Antibody Fv designs against the RelE toxin

The target is RelE from Balneolaceae, the mRNA-degrading endonuclease of the RelBE toxin-antitoxin system. The site is a mostly helical, positively charged surface near its N-terminus. Every structure and binding change here is a computational prediction, not a measurement.

Target sequence: MKIIYAISFKKDLSKINDRNTRQQIKRAIQKAKKVDDFKKITNIKSIKGEKNAFRLRAGDYRIGLYLHEDTLELVRVAHRKDIYRLFP

Starting Fv: VH: QVQLVQSGAEVKKPGASVKVSCKASGYTFTDYYMQWVRQAPGQGLEWMGEINPKNGNTEYTENFKDRVTMTRDTSTSTVYMELSSLRSEDTAVYYCARLDQGKPGKEAFDVWGQGTLVTVSS VL: DIQMTQSPSSLSASVGDRVTITCGASENILFYLNWYQQKPGKAPKLLIYGASKLEDGVPSRFSGSGSGTDFTLTISSLQPEDFATYYCQNTYLSPLTFGQGTKVEIK

Computed backbone of the complex, before any changes:
Amino acid sequence: MKIIYAISFKKDLSKINDRNTRQQIKRAIQKAKKVDDFKKITNIKSIKGEKNAFRLRAGDYRIGLYLHEDTLELVRVAHRKDIYRLFP
Amino acid sequence: QVQLVQSGAEVKKPGASVKVSCKASGYTFTDYYMQWVRQAPGQGLEWMGEINPKNGNTEYTENFKDRVTMTRDTSTSTVYMELSSLRSEDTAVYYCARLDQGKPGKEAFDVWGQGTLVTVSS
Amino acid sequence: DIQMTQSPSSLSASVGDRVTITCGASENILFYLNWYQQKPGKAPKLLIYGASKLEDGVPSRFSGSGSGTDFTLTISSLQPEDFATYYCQNTYLSPLTFGQGTKVEIK
């Protein structure tokens, strides 16, 4: 899968001070990048009422993203307790 | 007086294993990740991996993941690094180092052991 | 993996010179960059953490600057004890890679 990083995602990521958390986020993105089909992505859930919006799990964190054909646009990243008010 | 004291120099033959110890003193052993870094003669520094002494969790680089094992003994405040299937290119000084995360945004190796020379020769 | 590239690999300088060493990261590491000094036969010594923060006990002639991918270590007035090899290190993501080193020699 191709990956696009939104400015908002980069800003969210820069606020995460824990290296282990950053590493978990990197691993989740790398796993999604390695597959050639969105249907093969594990640890991902659709958002009710949103056609192309999903949350990808990275430990206790969630990556809010949009799917565009074979491309994932990463928009937000936050703790699972916070992501629902930030994304979509 | 924070200190890391490593075990003495080792001479090994190819195919053998080596286990280097690093004893910590002067601080709370379980509060800081421990790093292992090696340096071949005349070469730069190579990060091998780390261990969390609180729970024993490890992370290794791809170059070492199949040959390295890091462990700790909290009762003696000691970490160990074992490298197996030794080759001549494993000849190096092996350092342990403490990761200091005590200030916002700090991720730095603030205290190092004295180094342990491991020589691999036939 | 994040690659760290130092420049120059070596340099010759005189006591009192201003010395500048650069370090480039293959991807954005924000400010998660350290500088170490190493003398022959000795363990590395931390100088700078977080790209620009001076470690306690390190002389103020050492300074670090930069963010993102481009970083600089500066020695404002080189002293005899500063002839050593200097390493940068990424601490943004594992592996915690080092640059190849810059050897500072007496002219």

HC and LC mark the binder's heavy and light chains, each numbered sequentially; all other residues belong to RelE. Initially, HC Glu50 and HC Glu107 form salt bridges with Arg19, while the LC loops lie against Ser14, Arg19, Arg22, Gln23 and Lys26. Each variant is built on, and compared with, the running best.

Variant 1. Glycine in place of LC Ser94, in CDR-L3, is predicted to diminish binding. The serine hydrogen-bonds to Arg19 and, through its backbone, to Gln23. The variant has no reliable pose, but losing the hydroxyl and loosening the loop are plausible costs.

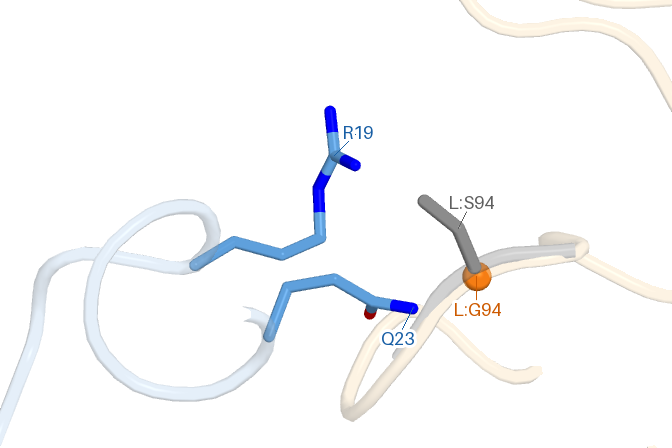
Glycine in place of LC Ser94 near Arg19 and Gln23, with the old side chain gray, the new one orange and target residues blue. Throughout, dashed lines are the polar contacts of just the one model drawn; the text goes by what most predictions agree on, which may be fewer bonds.

Variant 2. With serine in place of HC Glu59 (CDR-H2) and glutamate in place of LC Tyr92 (CDR-L3), predicted binding is reduced. The original glutamate pairs with Arg27, and the tyrosine lies against Arg22, hydrogen-bonding to it through the backbone. No dependable pose emerges; either the lost charge or the lost ring could be responsible.

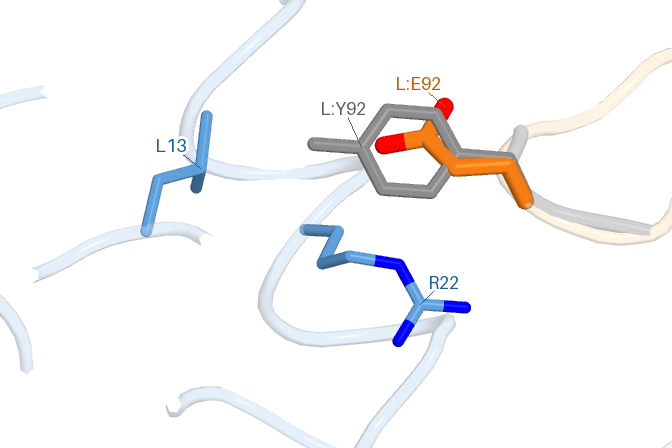
Glutamate in place of LC Tyr92, overlaid on the earlier pose, with Leu13 and Arg22.

Variant 3. Isoleucine in place of both LC Tyr92 and LC Leu96, in CDR-L3, is predicted to be deleterious. The original residues rest on Arg22 and Arg19, respectively. The new pose is uncertain, though β-branched side chains may fit these arginines less well.

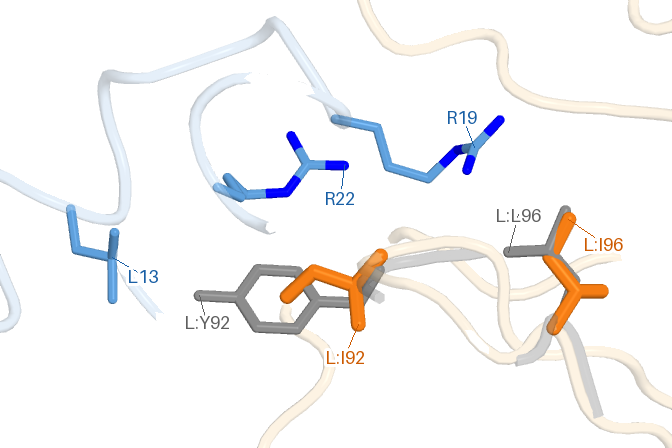
Isoleucine in place of LC Tyr92 and LC Leu96, overlaid on the earlier pose, with Leu13, Arg19 and Arg22.

Variant 4. Asparagine in place of HC Tyr33 (CDR-H1), with aspartate in place of HC Glu107 (CDR-H3), is predicted to stabilize the complex. The tyrosine's hydrogen bond to Asn20 disappears, and the asparagine finds no lasting partner. Aspartate keeps the Arg19 salt bridge, and the pose shifts. Smaller side chains may let the Fv settle better, but the contacts alone do not explain the gain. This becomes the running best.

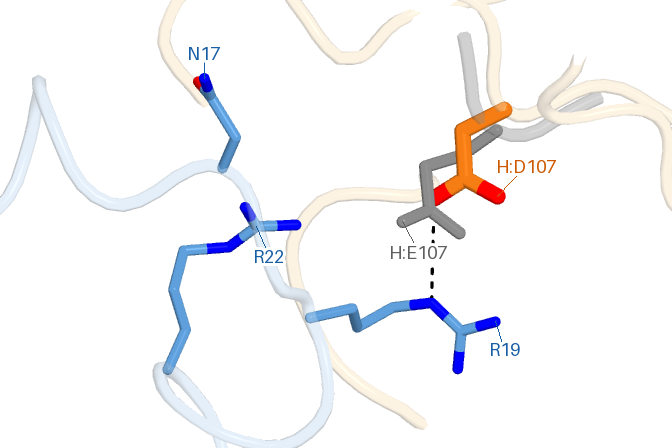
Aspartate in place of HC Glu107, with Asn17, Arg19 and Arg22.

Variant 5. For aspartate in place of LC Thr91 and glutamine in place of LC Tyr92, both in CDR-L3, the predicted effect is strongly negative. The threonine only grazes Arg19 and Arg22, while the tyrosine packs against Arg22. The variant cannot be placed with confidence. Adding acid near arginines apparently does not suffice, at least when the ring is also removed.

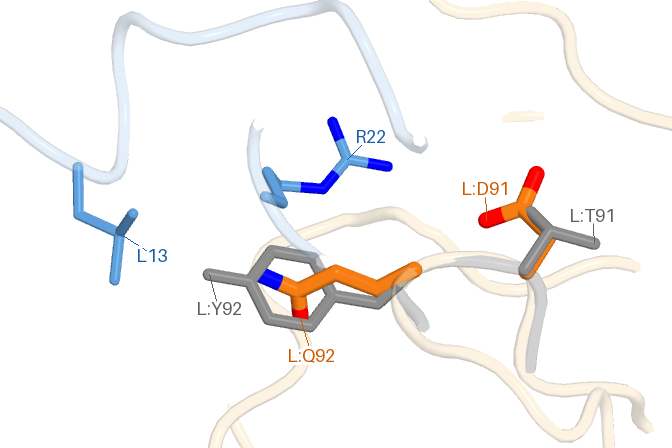
Aspartate in place of LC Thr91 and glutamine in place of LC Tyr92, overlaid on the earlier pose, with Leu13 and Arg22.

Variant 6. Isoleucine in place of HC Leu99 and serine in place of HC Asp107, both in CDR-H3, are predicted to diminish binding sharply. The leucine hardly reaches Arg19, whereas the aspartate forms a salt bridge with it. Lost charge is the likelier cause, although the pose is unresolved and the substitutions are not separated.

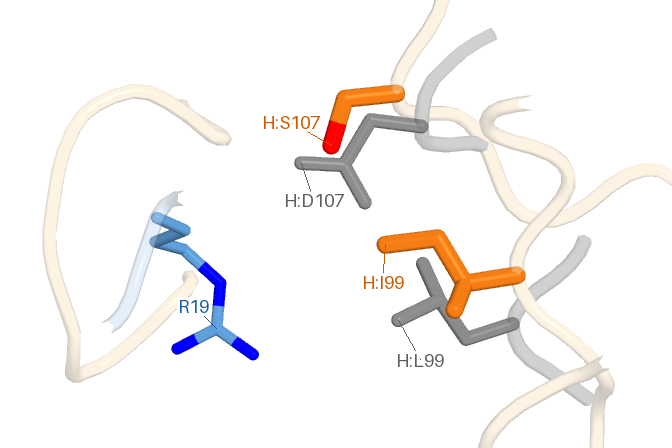
Isoleucine in place of HC Leu99 and serine in place of HC Asp107, with Arg19.

Variant 7. Leucine in place of LC Tyr92 and glycine in place of LC Leu93 are predicted to destabilize the complex. Both original CDR-L3 residues cover Arg22, and the leucine extends to Gln23 and Lys26. No firm pose results, perhaps because less surface remains to cover these long side chains.

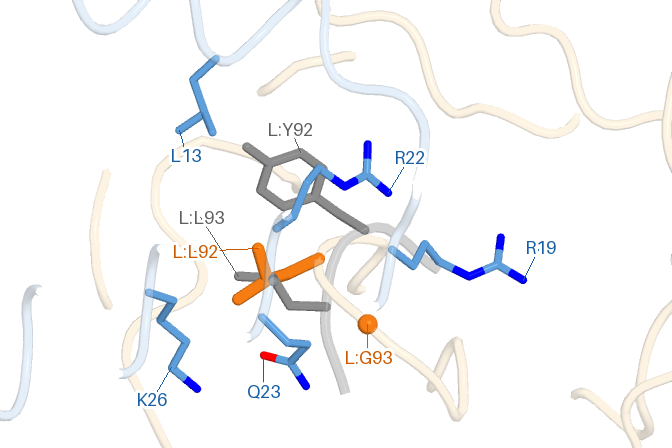
Leucine in place of LC Tyr92 and glycine in place of LC Leu93, with Leu13, Arg19, Arg22, Gln23 and Lys26.

Variant 8. With valine in place of LC Tyr92 and phenylalanine in place of LC Leu93, predicted binding is greatly reduced. The same packing against Arg22, Gln23 and Lys26 is at stake, and the pose is again unreliable. A ring one position along does not appear to substitute for the tyrosine.

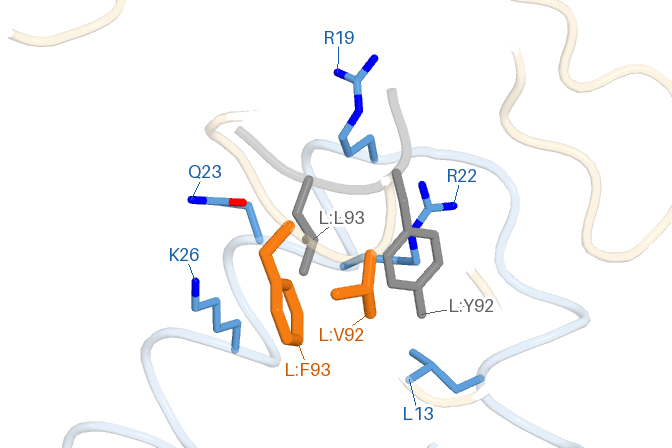
Valine in place of LC Tyr92 and phenylalanine in place of LC Leu93, with Leu13, Arg19, Arg22, Gln23 and Lys26.

Variant 9. Glutamate in place of HC Asp107 (CDR-H3), with phenylalanine in place of LC Tyr32 (CDR-L1), is predicted to be highly deleterious. In the running best, the aspartate pairs with Arg19, and the tyrosine packs against Arg22 and hydrogen-bonds to it and Asn17. Without a credible pose, the longer acid and the missing hydroxyl both remain possible causes.

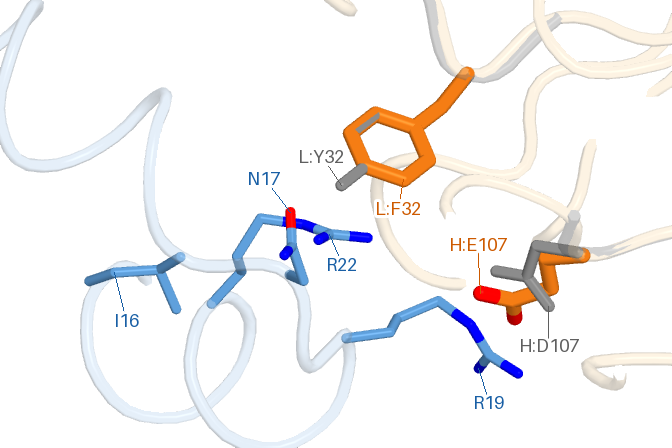
Glutamate in place of HC Asp107 and phenylalanine in place of LC Tyr32, overlaid on the earlier pose, with Ile16, Asn17, Arg19 and Arg22.

Variant 10. Tryptophan in place of both LC Leu30 (CDR-L1) and LC Tyr92 (CDR-L3) is predicted to boost binding greatly. Where the leucine touches Ser14, LC Trp30 reaches Tyr5, Phe9 and Leu13. LC Trp92 retains the packing and backbone hydrogen bond with Arg22 and adds Leu13. Elsewhere, HC Glu59 gains a salt bridge with Arg19, and HC Gln101 packs against Asn17 and hydrogen-bonds to its backbone. The broad rings probably bury a hydrophobic patch, though neither can be credited alone. Both are carried forward.

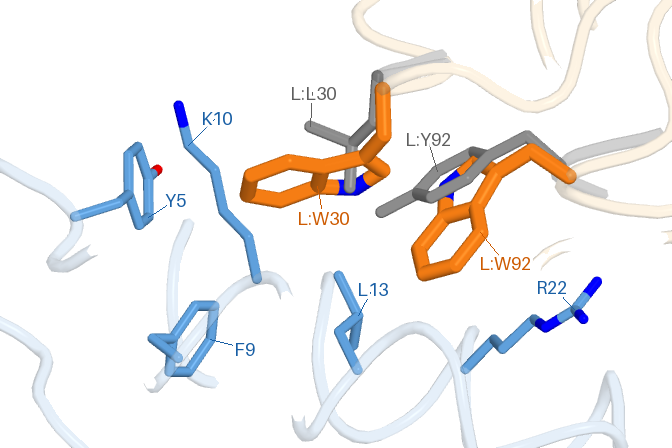
Tryptophan in place of LC Leu30 and LC Tyr92, with the old binder overlaid on the new pose, near Tyr5, Phe9, Lys10, Leu13 and Arg22.

Variant 11. With phenylalanine in place of LC Tyr32, in CDR-L1, predicted binding is improved. The ring stays against Arg22 but gives up the hydrogen bond that the tyrosine now makes to the Leu13 backbone. A nonpolar ring may suit the newly hydrophobic surroundings. Variant 9 could therefore reflect its glutamate, or the hydroxyl's different partners there. This becomes the running best.

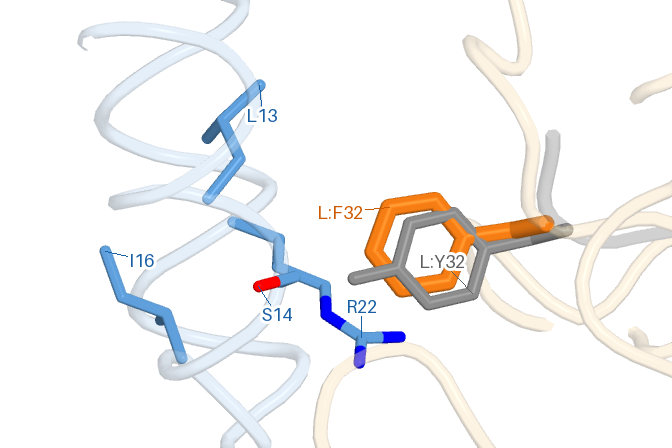
Phenylalanine in place of LC Tyr32, with Leu13, Ser14, Ile16 and Arg22.

Variant 12. Serine in place of HC Gly105 (CDR-H3) and lysine in place of LC Leu96 (CDR-L3) are predicted to destabilize the complex severely. The glycine makes a backbone-to-backbone hydrogen bond with Ser14, and the leucine rests on Arg19. In the variant's different pose, serine merely brushes Arg22 and lysine has no consistent contact. Crowding in CDR-H3 or repulsion from Arg19 could each contribute.

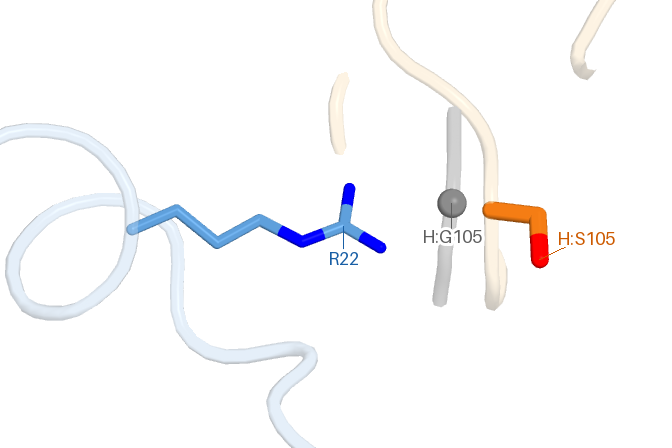
Serine in place of HC Gly105, with the old binder overlaid on the new pose, near Arg22.

Variant 13. For tyrosine in place of HC Asp107 (CDR-H3) and methionine in place of LC Phe31 (CDR-L1), the predicted effect is strongly negative. The aspartate, by now paired with Arg22, gives way to a ring that lies against Asn17 and hydrogen-bonds to Arg19. HC Gln101 loses its hydrogen bond to Asn17, while LC Phe32 gains contact with Leu13. Methionine keeps the phenylalanine's contacts with Lys10 and Ser14, so the lost salt bridge is the likelier cause.

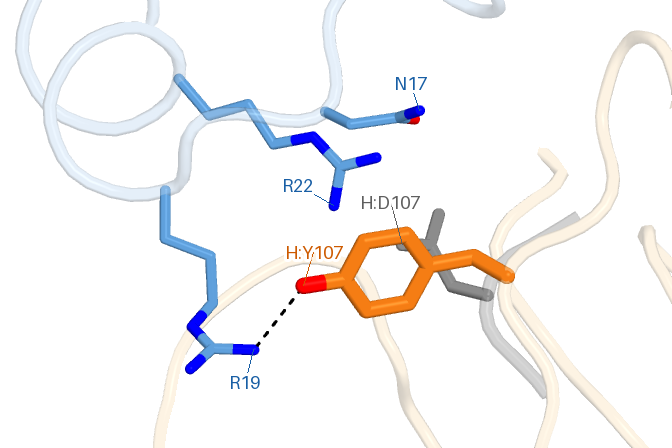
Tyrosine in place of HC Asp107, with Asn17, Arg19 and Arg22.

Variant 14. Asparagine in place of HC Pro104 (CDR-H3), with aspartate in place of LC Trp92 (CDR-L3), is predicted to diminish binding heavily. The proline sits against Ser14, and the tryptophan spans Leu13 and Arg22. No trustworthy pose is found. Aspartate offers Leu13 little nonpolar surface, and removing proline may loosen CDR-H3.

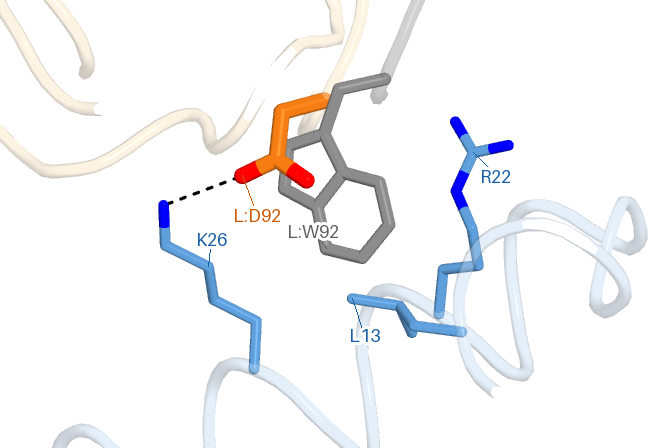
Aspartate in place of LC Trp92, with Leu13, Arg22 and Lys26.

Variant 15. With tryptophan in place of LC Glu27 (CDR-L1) and tyrosine in place of LC Trp92 (CDR-L3), predicted binding is much reduced. A salt bridge with Lys26 is traded for packing against Lys26 and Gln30. Tyrosine preserves the Leu13 and Arg22 contacts, but the pose shifts. The lost charge, the smaller ring or both may account for the result.

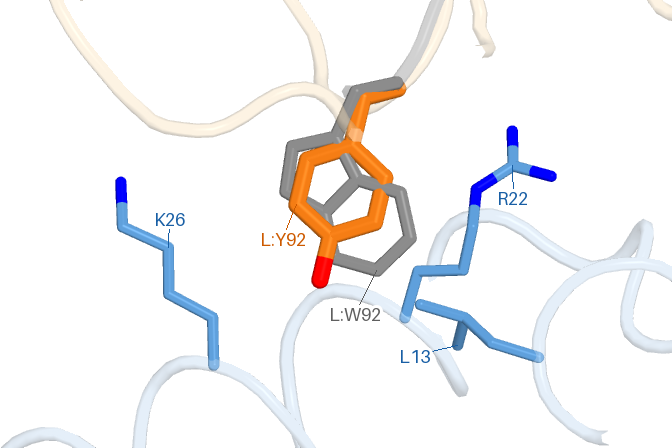
Tyrosine in place of LC Trp92, with Leu13, Arg22 and Lys26.

The best design overall is variant 11, which carries HC Asn33, HC Asp107, LC Trp30, LC Phe32 and LC Trp92. It has a confidently modelled interface and is predicted to bind far better than the starting Fv.

Final Fv: VH: QVQLVQSGAEVKKPGASVKVSCKASGYTFTDYNMQWVRQAPGQGLEWMGEINPKNGNTEYTENFKDRVTMTRDTSTSTVYMELSSLRSEDTAVYYCARLDQGKPGKDAFDVWGQGTLVTVSS VL: DIQMTQSPSSLSASVGDRVTITCGASENIWFFLNWYQQKPGKAPKLLIYGASKLEDGVPSRFSGSGSGTDFTLTISSLQPEDFATYYCQNTWLSPLTFGQGTKVEIK

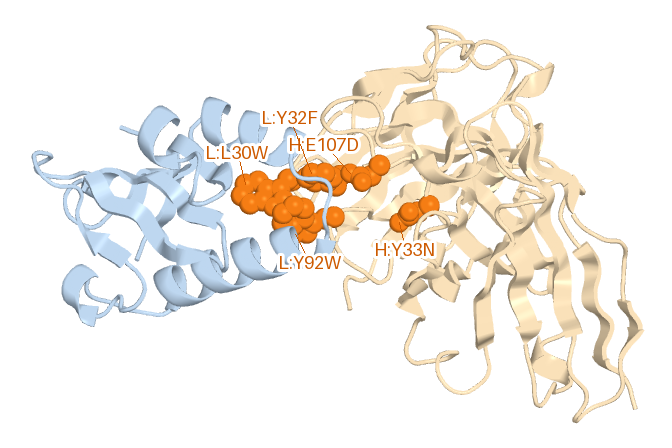
The final complex, with the target pale blue, the binder pale orange and side chains that differ from the start as orange spheres.

Against this site, the predictions favor aromatic cover surrounded by well-placed acids. LC Trp30 covers Tyr5, Phe9, Lys10 and Leu13, LC Trp92 spans Leu13 and Arg22, and LC Phe32 lies against Arg22, where it fares better than tyrosine alongside the tryptophans. HC Glu50 and HC Glu59 pair with Arg19, HC Asp107 with Arg22, and LC Glu27 with Lys26. In CDR-L3, leucines at LC 93 and 96 supply packing, and LC Ser94 hydrogen-bonds to Arg19. In CDR-H3, HC Pro104 and HC Gly105 fit against Ser14, while HC Gln101 holds Asn17.

The predictions disfavor glycine at LC 94. With less certainty, because these substitutions come in pairs, they also disfavor nonaromatic residues at LC 92, replacing HC Asp107 or LC Glu27, lysine at LC 96, and disturbing the proline and glycine of CDR-H3.